# Fitting a nanobody to Mini-ribonuclease 3

The surface this nanobody covers on Mini-ribonuclease 3, from Bacillota, is mostly helical. CDR3 lies along a central helix that mixes charged residues with leucines, CDR2 reaches a helix earlier in the chain, and CDR1 and the framework meet the target's C-terminal end.

Target sequence: MDCIFEISQKLTEEEALKLPPLSLAFIGDSVQSLYERSLVTIGSSDPTGKLHTLVTEKVKAVSQADKVKGLIELMTESEQDLFRRARNAKIHTSAKHAEIGEYRYASGFEAVIGFLYLTGQTKRLKQFLS

Starting nanobody: QVQLVESGGALVQPGGSLRLSCAASGFTGRIISERWYRQAPGKEREWVAGIRSALGVLSYEDSVKGRFTISRDDARNTVYLQMNSLKPEDTAVYYCAALVKDYATKKPYRLYWGQGTQVTVSS

Residues are numbered sequentially along each chain, without an antibody numbering scheme. Each step changes the binder alone and is compared with the current lead, the best design up to that point. All structures and outcomes here are computed predictions, with no assay behind them.

## CDR1, CDR2 and the edge of the site

What happens with R30S and V57P together? In the starting binder, R30 in CDR1 has no stable contact with the target, while V57 in CDR2 rests against target L39.

The pair outperforms the start in silico and becomes the current lead, so both changes carry forward. Neither S30 nor P57 keeps a steady hold on the target, and the contacts do not explain the gain.

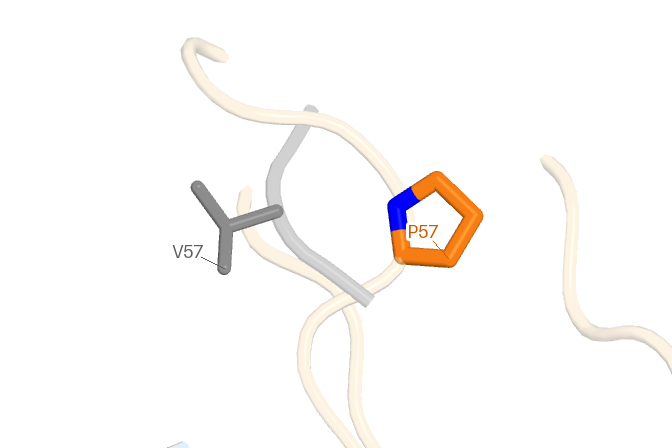
V57P, with the old binder laid onto the new pose, the old side chain gray and the new one orange; target residues, blue in close-ups, are too distant to be drawn here. Dashes in these pictures mark polar contacts in a single prediction; the text follows the consensus of the predictions, so the two can differ.

## CDR3 on the central helix

How does CDR3 respond to Y109N with R110Y? Binder Y109 lies against target D66 and K67 and makes a backbone-to-backbone hydrogen bond with target G70, which binder R110 only grazes.

In silico, the variant underperforms the current lead by a wide margin. It cannot be placed reliably on the target, so there are no new contacts to read. Asparagine may be too small to replace the ring's packing surface, though either change could be responsible.

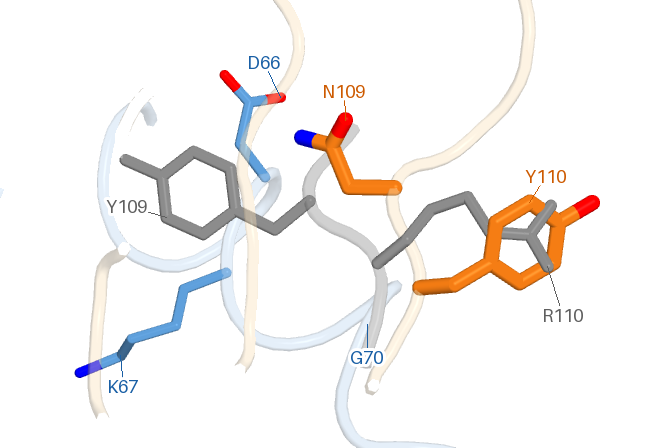
Y109N and R110Y laid onto the earlier design's pose, beside target D66, K67 and G70.

What about Y109E, paired with S59L? Binder S59, in CDR2, touches target K126, and binder Y109 again starts against target D66, K67 and G70.

This pair also underperforms badly in silico, with no dependable binding arrangement predicted. Glutamate removes the ring and brings a negative charge near target D66, a plausible cause, although S59L may contribute.

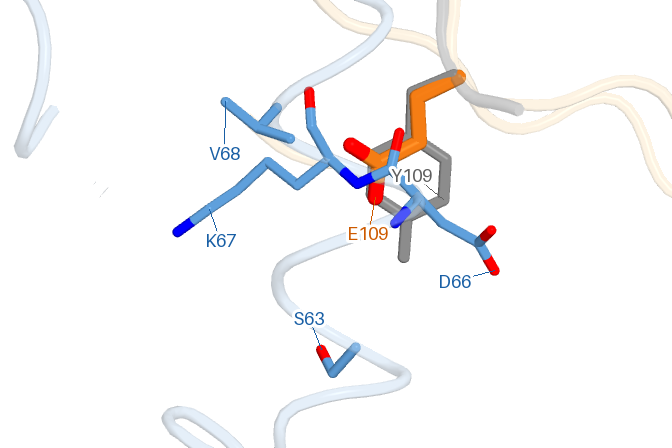
Y109E laid onto the earlier design's pose, with target S63, D66, K67 and V68.

## The target's C-terminus and the CDR2 patch

What follows from the conservative changes R35K and S59N? Binder R35 hydrogen-bonds to the backbone of S130, the target's last residue, and binder S59 sits against target K126.

The result underperforms the current lead in silico. Binder K35 bonds to target S130 and to the backbones of target Q127 and S130, while binder N59 still meets target K126. Elsewhere, binder I32 gains contact with target K67, but binder Y60 loses its backbone hydrogen bond to target K126. That loss may reflect a less favorable seating of the framework, which cannot be assigned to either change alone.

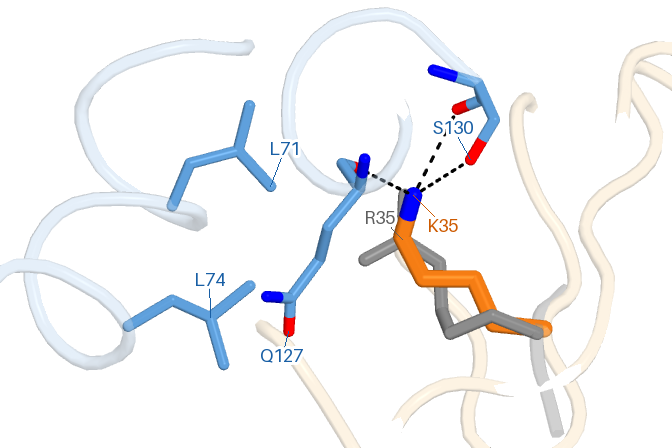
R35K among target L71, L74, Q127 and S130.

Where do S33N and L55G leave the design? Binder S33 just brushes target S130, and binder L55 leans on target V40.

The variant comes out about level in silico, so the current lead stays. Binder N33 touches as lightly as the serine did, G55 has no lasting contact, and R35 moves its hydrogen bond from the backbone of target S130 to that of target Q127. The leucine's contact therefore seems to contribute little.

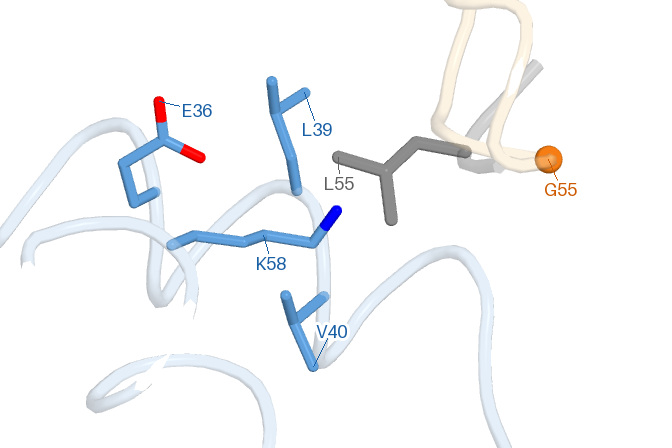
L55G near target E36, L39, V40 and K58.

Suppose one CDR2 side chain grows and another shrinks, as in L55Y with L58A? Binder L55 contacts target V40, and binder L58 contacts target L39 and S130.

In silico this roughly ties with the current lead and is not kept. Binder Y55 reaches target G43, L54 and K58, while A58 falls out of contact. The new packing may offset the loss, or neither position may matter much.

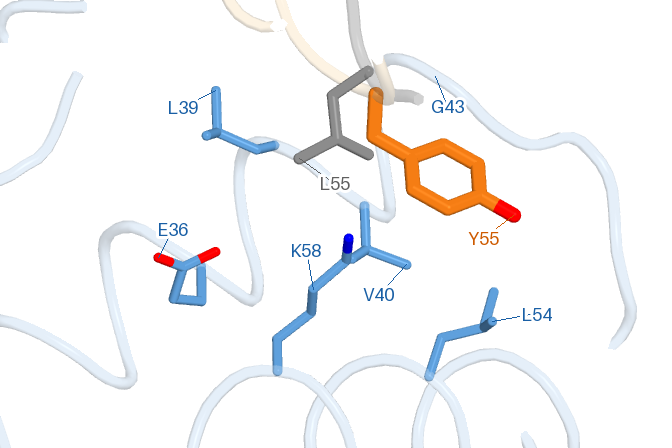
L55Y with target E36, L39, V40, G43, L54 and K58.

## Contacts across the three loops

How do L55W and L111K fare together? Binder L55 rests on target V40, and binder L111, in CDR3, nestles against target E73 and L74.

The combination heavily underperforms in silico and yields no trustworthy pose. Lysine might look like a partner for target E73, but it probably replaces the leucine's nonpolar packing on target L74 poorly. This step cannot separate that effect from the tryptophan's.

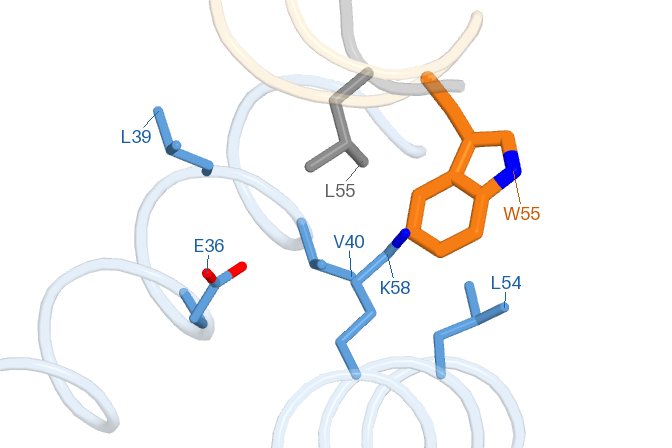
L55W laid onto the earlier design's pose, beside target E36, L39, V40, L54 and K58.

What does R35Y do on its own? The binder's arginine donates a hydrogen bond to the backbone of target S130.

It underperforms the current lead severely in silico, and the binder's placement becomes uncertain. A long, flexible, positive side chain suits the backbone oxygens at a chain's end, and a rigid, neutral ring probably cannot meet them in the same way.

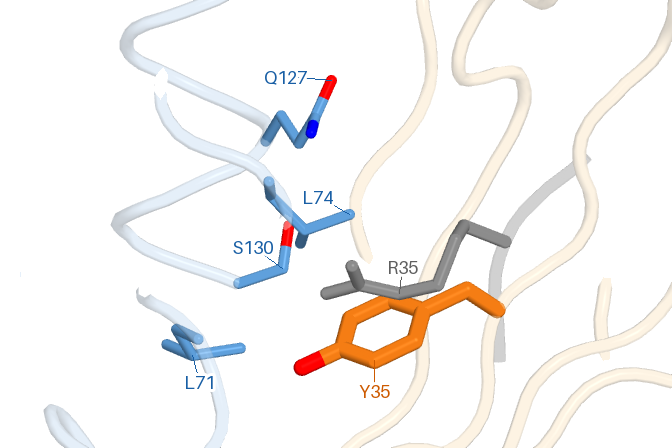
R35Y beside target L71, L74, Q127 and S130.

And Y109D, with nothing else changed? The binder's tyrosine covers target D66 and K67, with its backbone bonded to target G70.

Here too the variant underperforms greatly in silico, without a reliable pose. This time position 109 alone is responsible. The likely reasons are lost packing and an acidic group placed next to target D66.

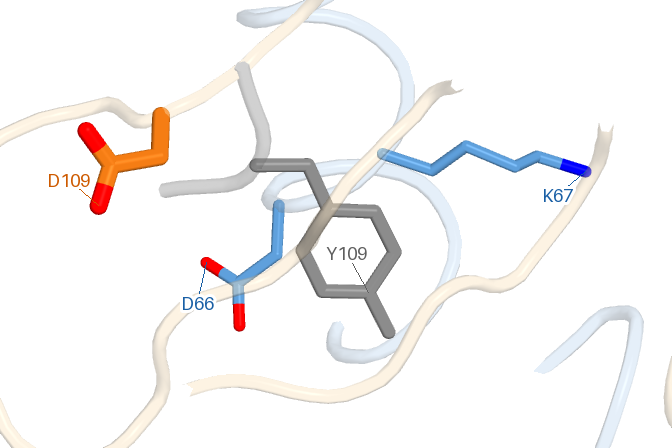
Y109D laid onto the earlier design's pose, next to target D66 and K67.

What if L55W is combined with K101N? Binder L55 touches target V40, while binder K101, in CDR3, makes only glancing contact with target D66.

The pair underperforms in silico. Binder W55 lies against target V40 and K58, and N101 has no consistent partner. Removing a positive charge near target D66 may be the cost, though the bulky tryptophan could share it. Since W55 can be accommodated here, L111K looks the likelier cause of the earlier loss of pose.

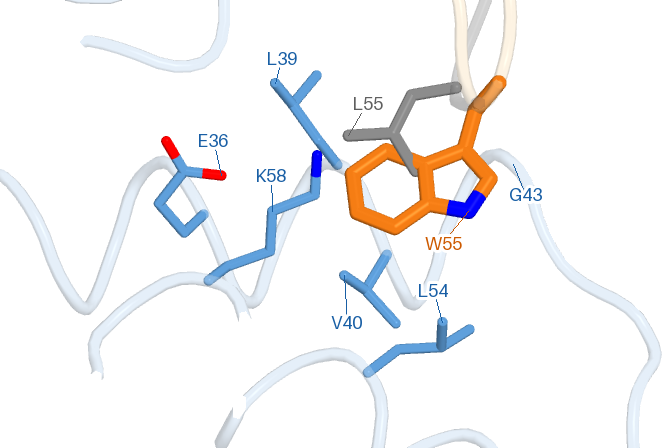
L55W among target E36, L39, V40, G43, L54 and K58.

How does an aromatic ring compare with leucine in the single change L111Y? Binder L111 sits against target E73 and L74.

In silico, tyrosine underperforms by a large margin, leaving no convincing model of the complex. As it carries no charge, the result suggests that size and shape matter here, and that the space beside the helix suits a compact nonpolar side chain.

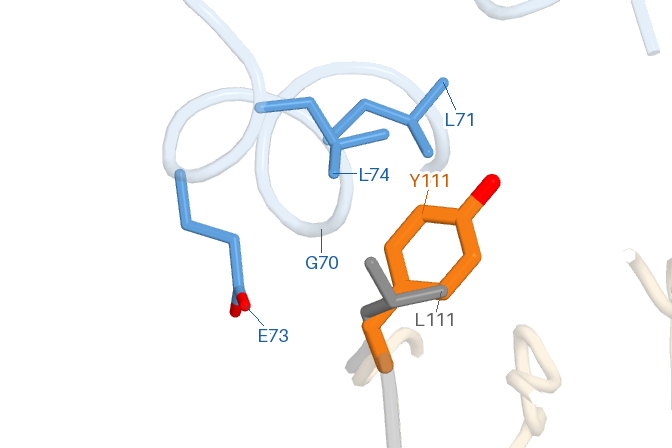
L111Y laid onto the earlier design's pose, with target G70, L71, E73 and L74.

What does a similar swap, I32Y, do in CDR1? In the current lead, binder I32 has no persistent contact with the target.

This change outperforms in silico and joins S30 and P57 in the current lead. Binder Y32 now lies against target K67, although binder R52 stops packing against target S130. The longer side chain probably spans a gap, offering a flat face to the lysine's hydrocarbon stem.

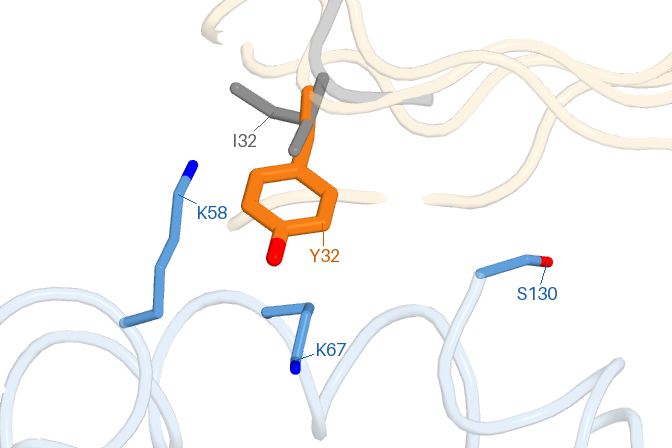
I32Y with target K58, K67 and S130.

What comes of returning to valine with P57V, alongside L58A? In the model of the new lead, binder P57 touches target L39, and binder L58 has no regular contact.

The pair outperforms the current lead in silico, and both changes are kept. Binder V57 meets target L39 and I42, while A58 stays clear. Binder R52 and L55 also gain contact with target L39, and R52 regains target S130, though binder R35 loses a hydrogen bond to that serine.

CDR2 seems to settle more fully onto the nonpolar patch. Valine cannot take sole credit: proline was part of an earlier gain, so the preference may depend on the surrounding residues.

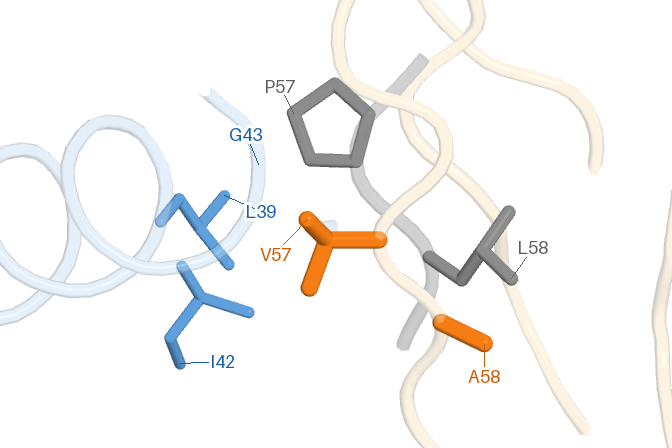
P57V and L58A near target L39, I42 and G43.

How does this lead respond to V57L and L111D? Binder V57 contacts target L39 and I42, and binder L111 contacts target E73 and L74.

The variant underperforms drastically in silico and has no well-defined placement. Aspartate would remove nonpolar packing and put a negative charge by target E73. That reading agrees with the other replacements of binder L111, although V57L is never tested alone.

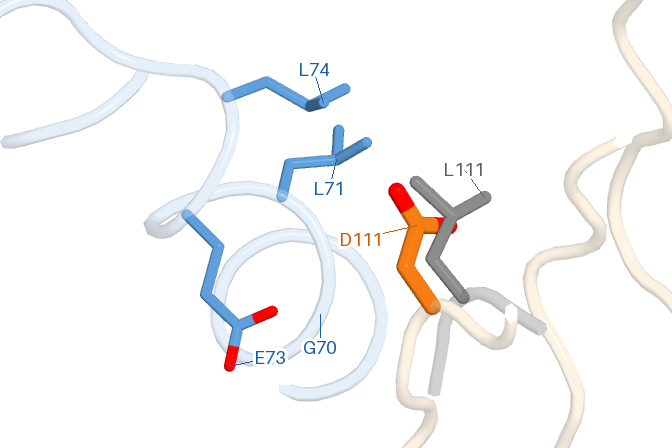
L111D beside target G70, L71, E73 and L74.

## Around target D66 and K69

What is the effect of the neighboring changes P108W and Y109R? Binder P108 rests on target D66 and K69, while binder Y109 covers target D66 and K67 and bonds to the backbone of target G70.

Together they underperform the current lead sharply in silico. Binder W108 lies against target K67, K69 and Y105, and binder R109 touches target D66 and makes backbone bonds with target K67 and G70. These contacts do not explain so large a drop. Losing the tyrosine ring or the proline's restraint on the loop may be involved.

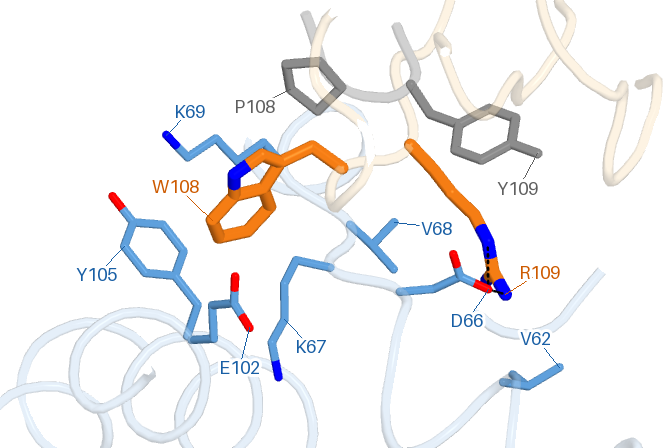
P108W and Y109R with target residues including D66, K67, K69 and Y105.

How does Y109D behave now that the binder carries Y32, V57 and A58? The tyrosine has the same target partners as before: D66, K67 and G70.

It underperforms in silico, though less steeply than on the earlier lead. Binder D109 still touches target D66 and K67, but its backbone bond shifts to target D66, whose negative charge lies close to its own. Binder P108 loses contact with that aspartate, and binder R52 with target S130. The lead's added contacts may preserve the pose despite the likely repulsion.

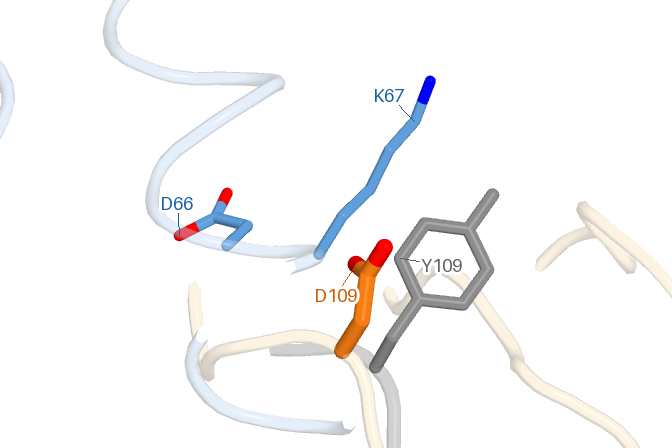
Y109D against target D66 and K67.

What do L55V and P108R do together? Binder L55 lies on target L39 and V40, and binder P108 on target D66 and K69.

The variant about matches the current lead in silico and is not adopted. Binder V55 only skims target L39, V40 and G43, and R108 sits near the like charge of target K69. Binder R52 loses its packing on target S130, and Y109 its backbone bond to target G70. The contacts look poorer than the outcome, suggesting that neither the proline nor that bond is essential.

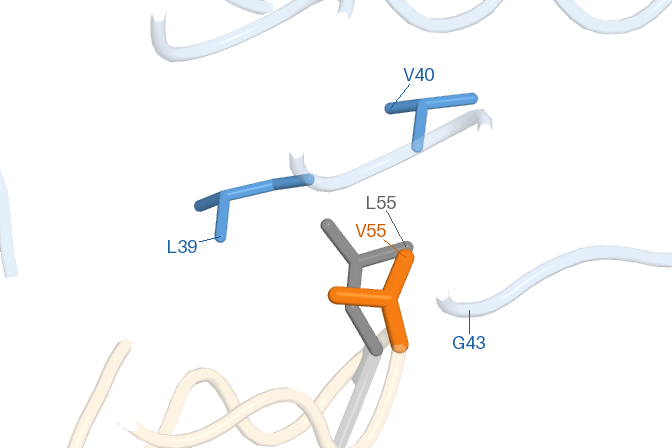
L55V near target L39, V40 and G43.

## The whole interface

The best design carries R30S, I32Y and L58A, with position 57 back at its starting valine. It far outperforms the start in silico, and its interface is predicted with confidence.

Final nanobody: QVQLVESGGALVQPGGSLRLSCAASGFTGSIYSERWYRQAPGKEREWVAGIRSALGVASYEDSVKGRFTISRDDARNTVYLQMNSLKPEDTAVYYCAALVKDYATKKPYRLYWGQGTQVTVSS

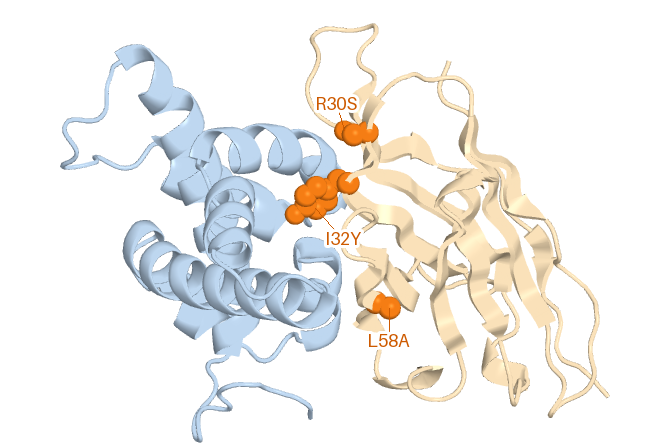
The final complex, with the target pale blue, the binder pale orange and the side chains that differ from the start as orange spheres.

Along the central helix, the predictions favor tyrosine at binder position 109, against target D66 and K67, and leucine at 111, against target E73 and L74. Tyrosine at binder position 32 adds packing on target K67, the only gain traced to a single change. Lysine at binder position 101 complements target D66.

At the target's C-terminal end, they favor arginine at binder position 35, bonding to the backbones of target Q127 and S130. The model also places binder Y37 and W47 on target Q127, and forms salt bridges from binder E46, D62 and R52 to target K123, K126 and E36, respectively, though none of these five positions is varied. On the nonpolar patch around target L39 and I42, binder V57 with A58 is favored, while position 55 appears to tolerate several sizes.

The predictions argue against acidic residues at binder position 109, and more tentatively against any loss of its ring. They also disfavor tyrosine at binder positions 35 and 111 and, on the evidence of paired changes, a charge of either sign at 111.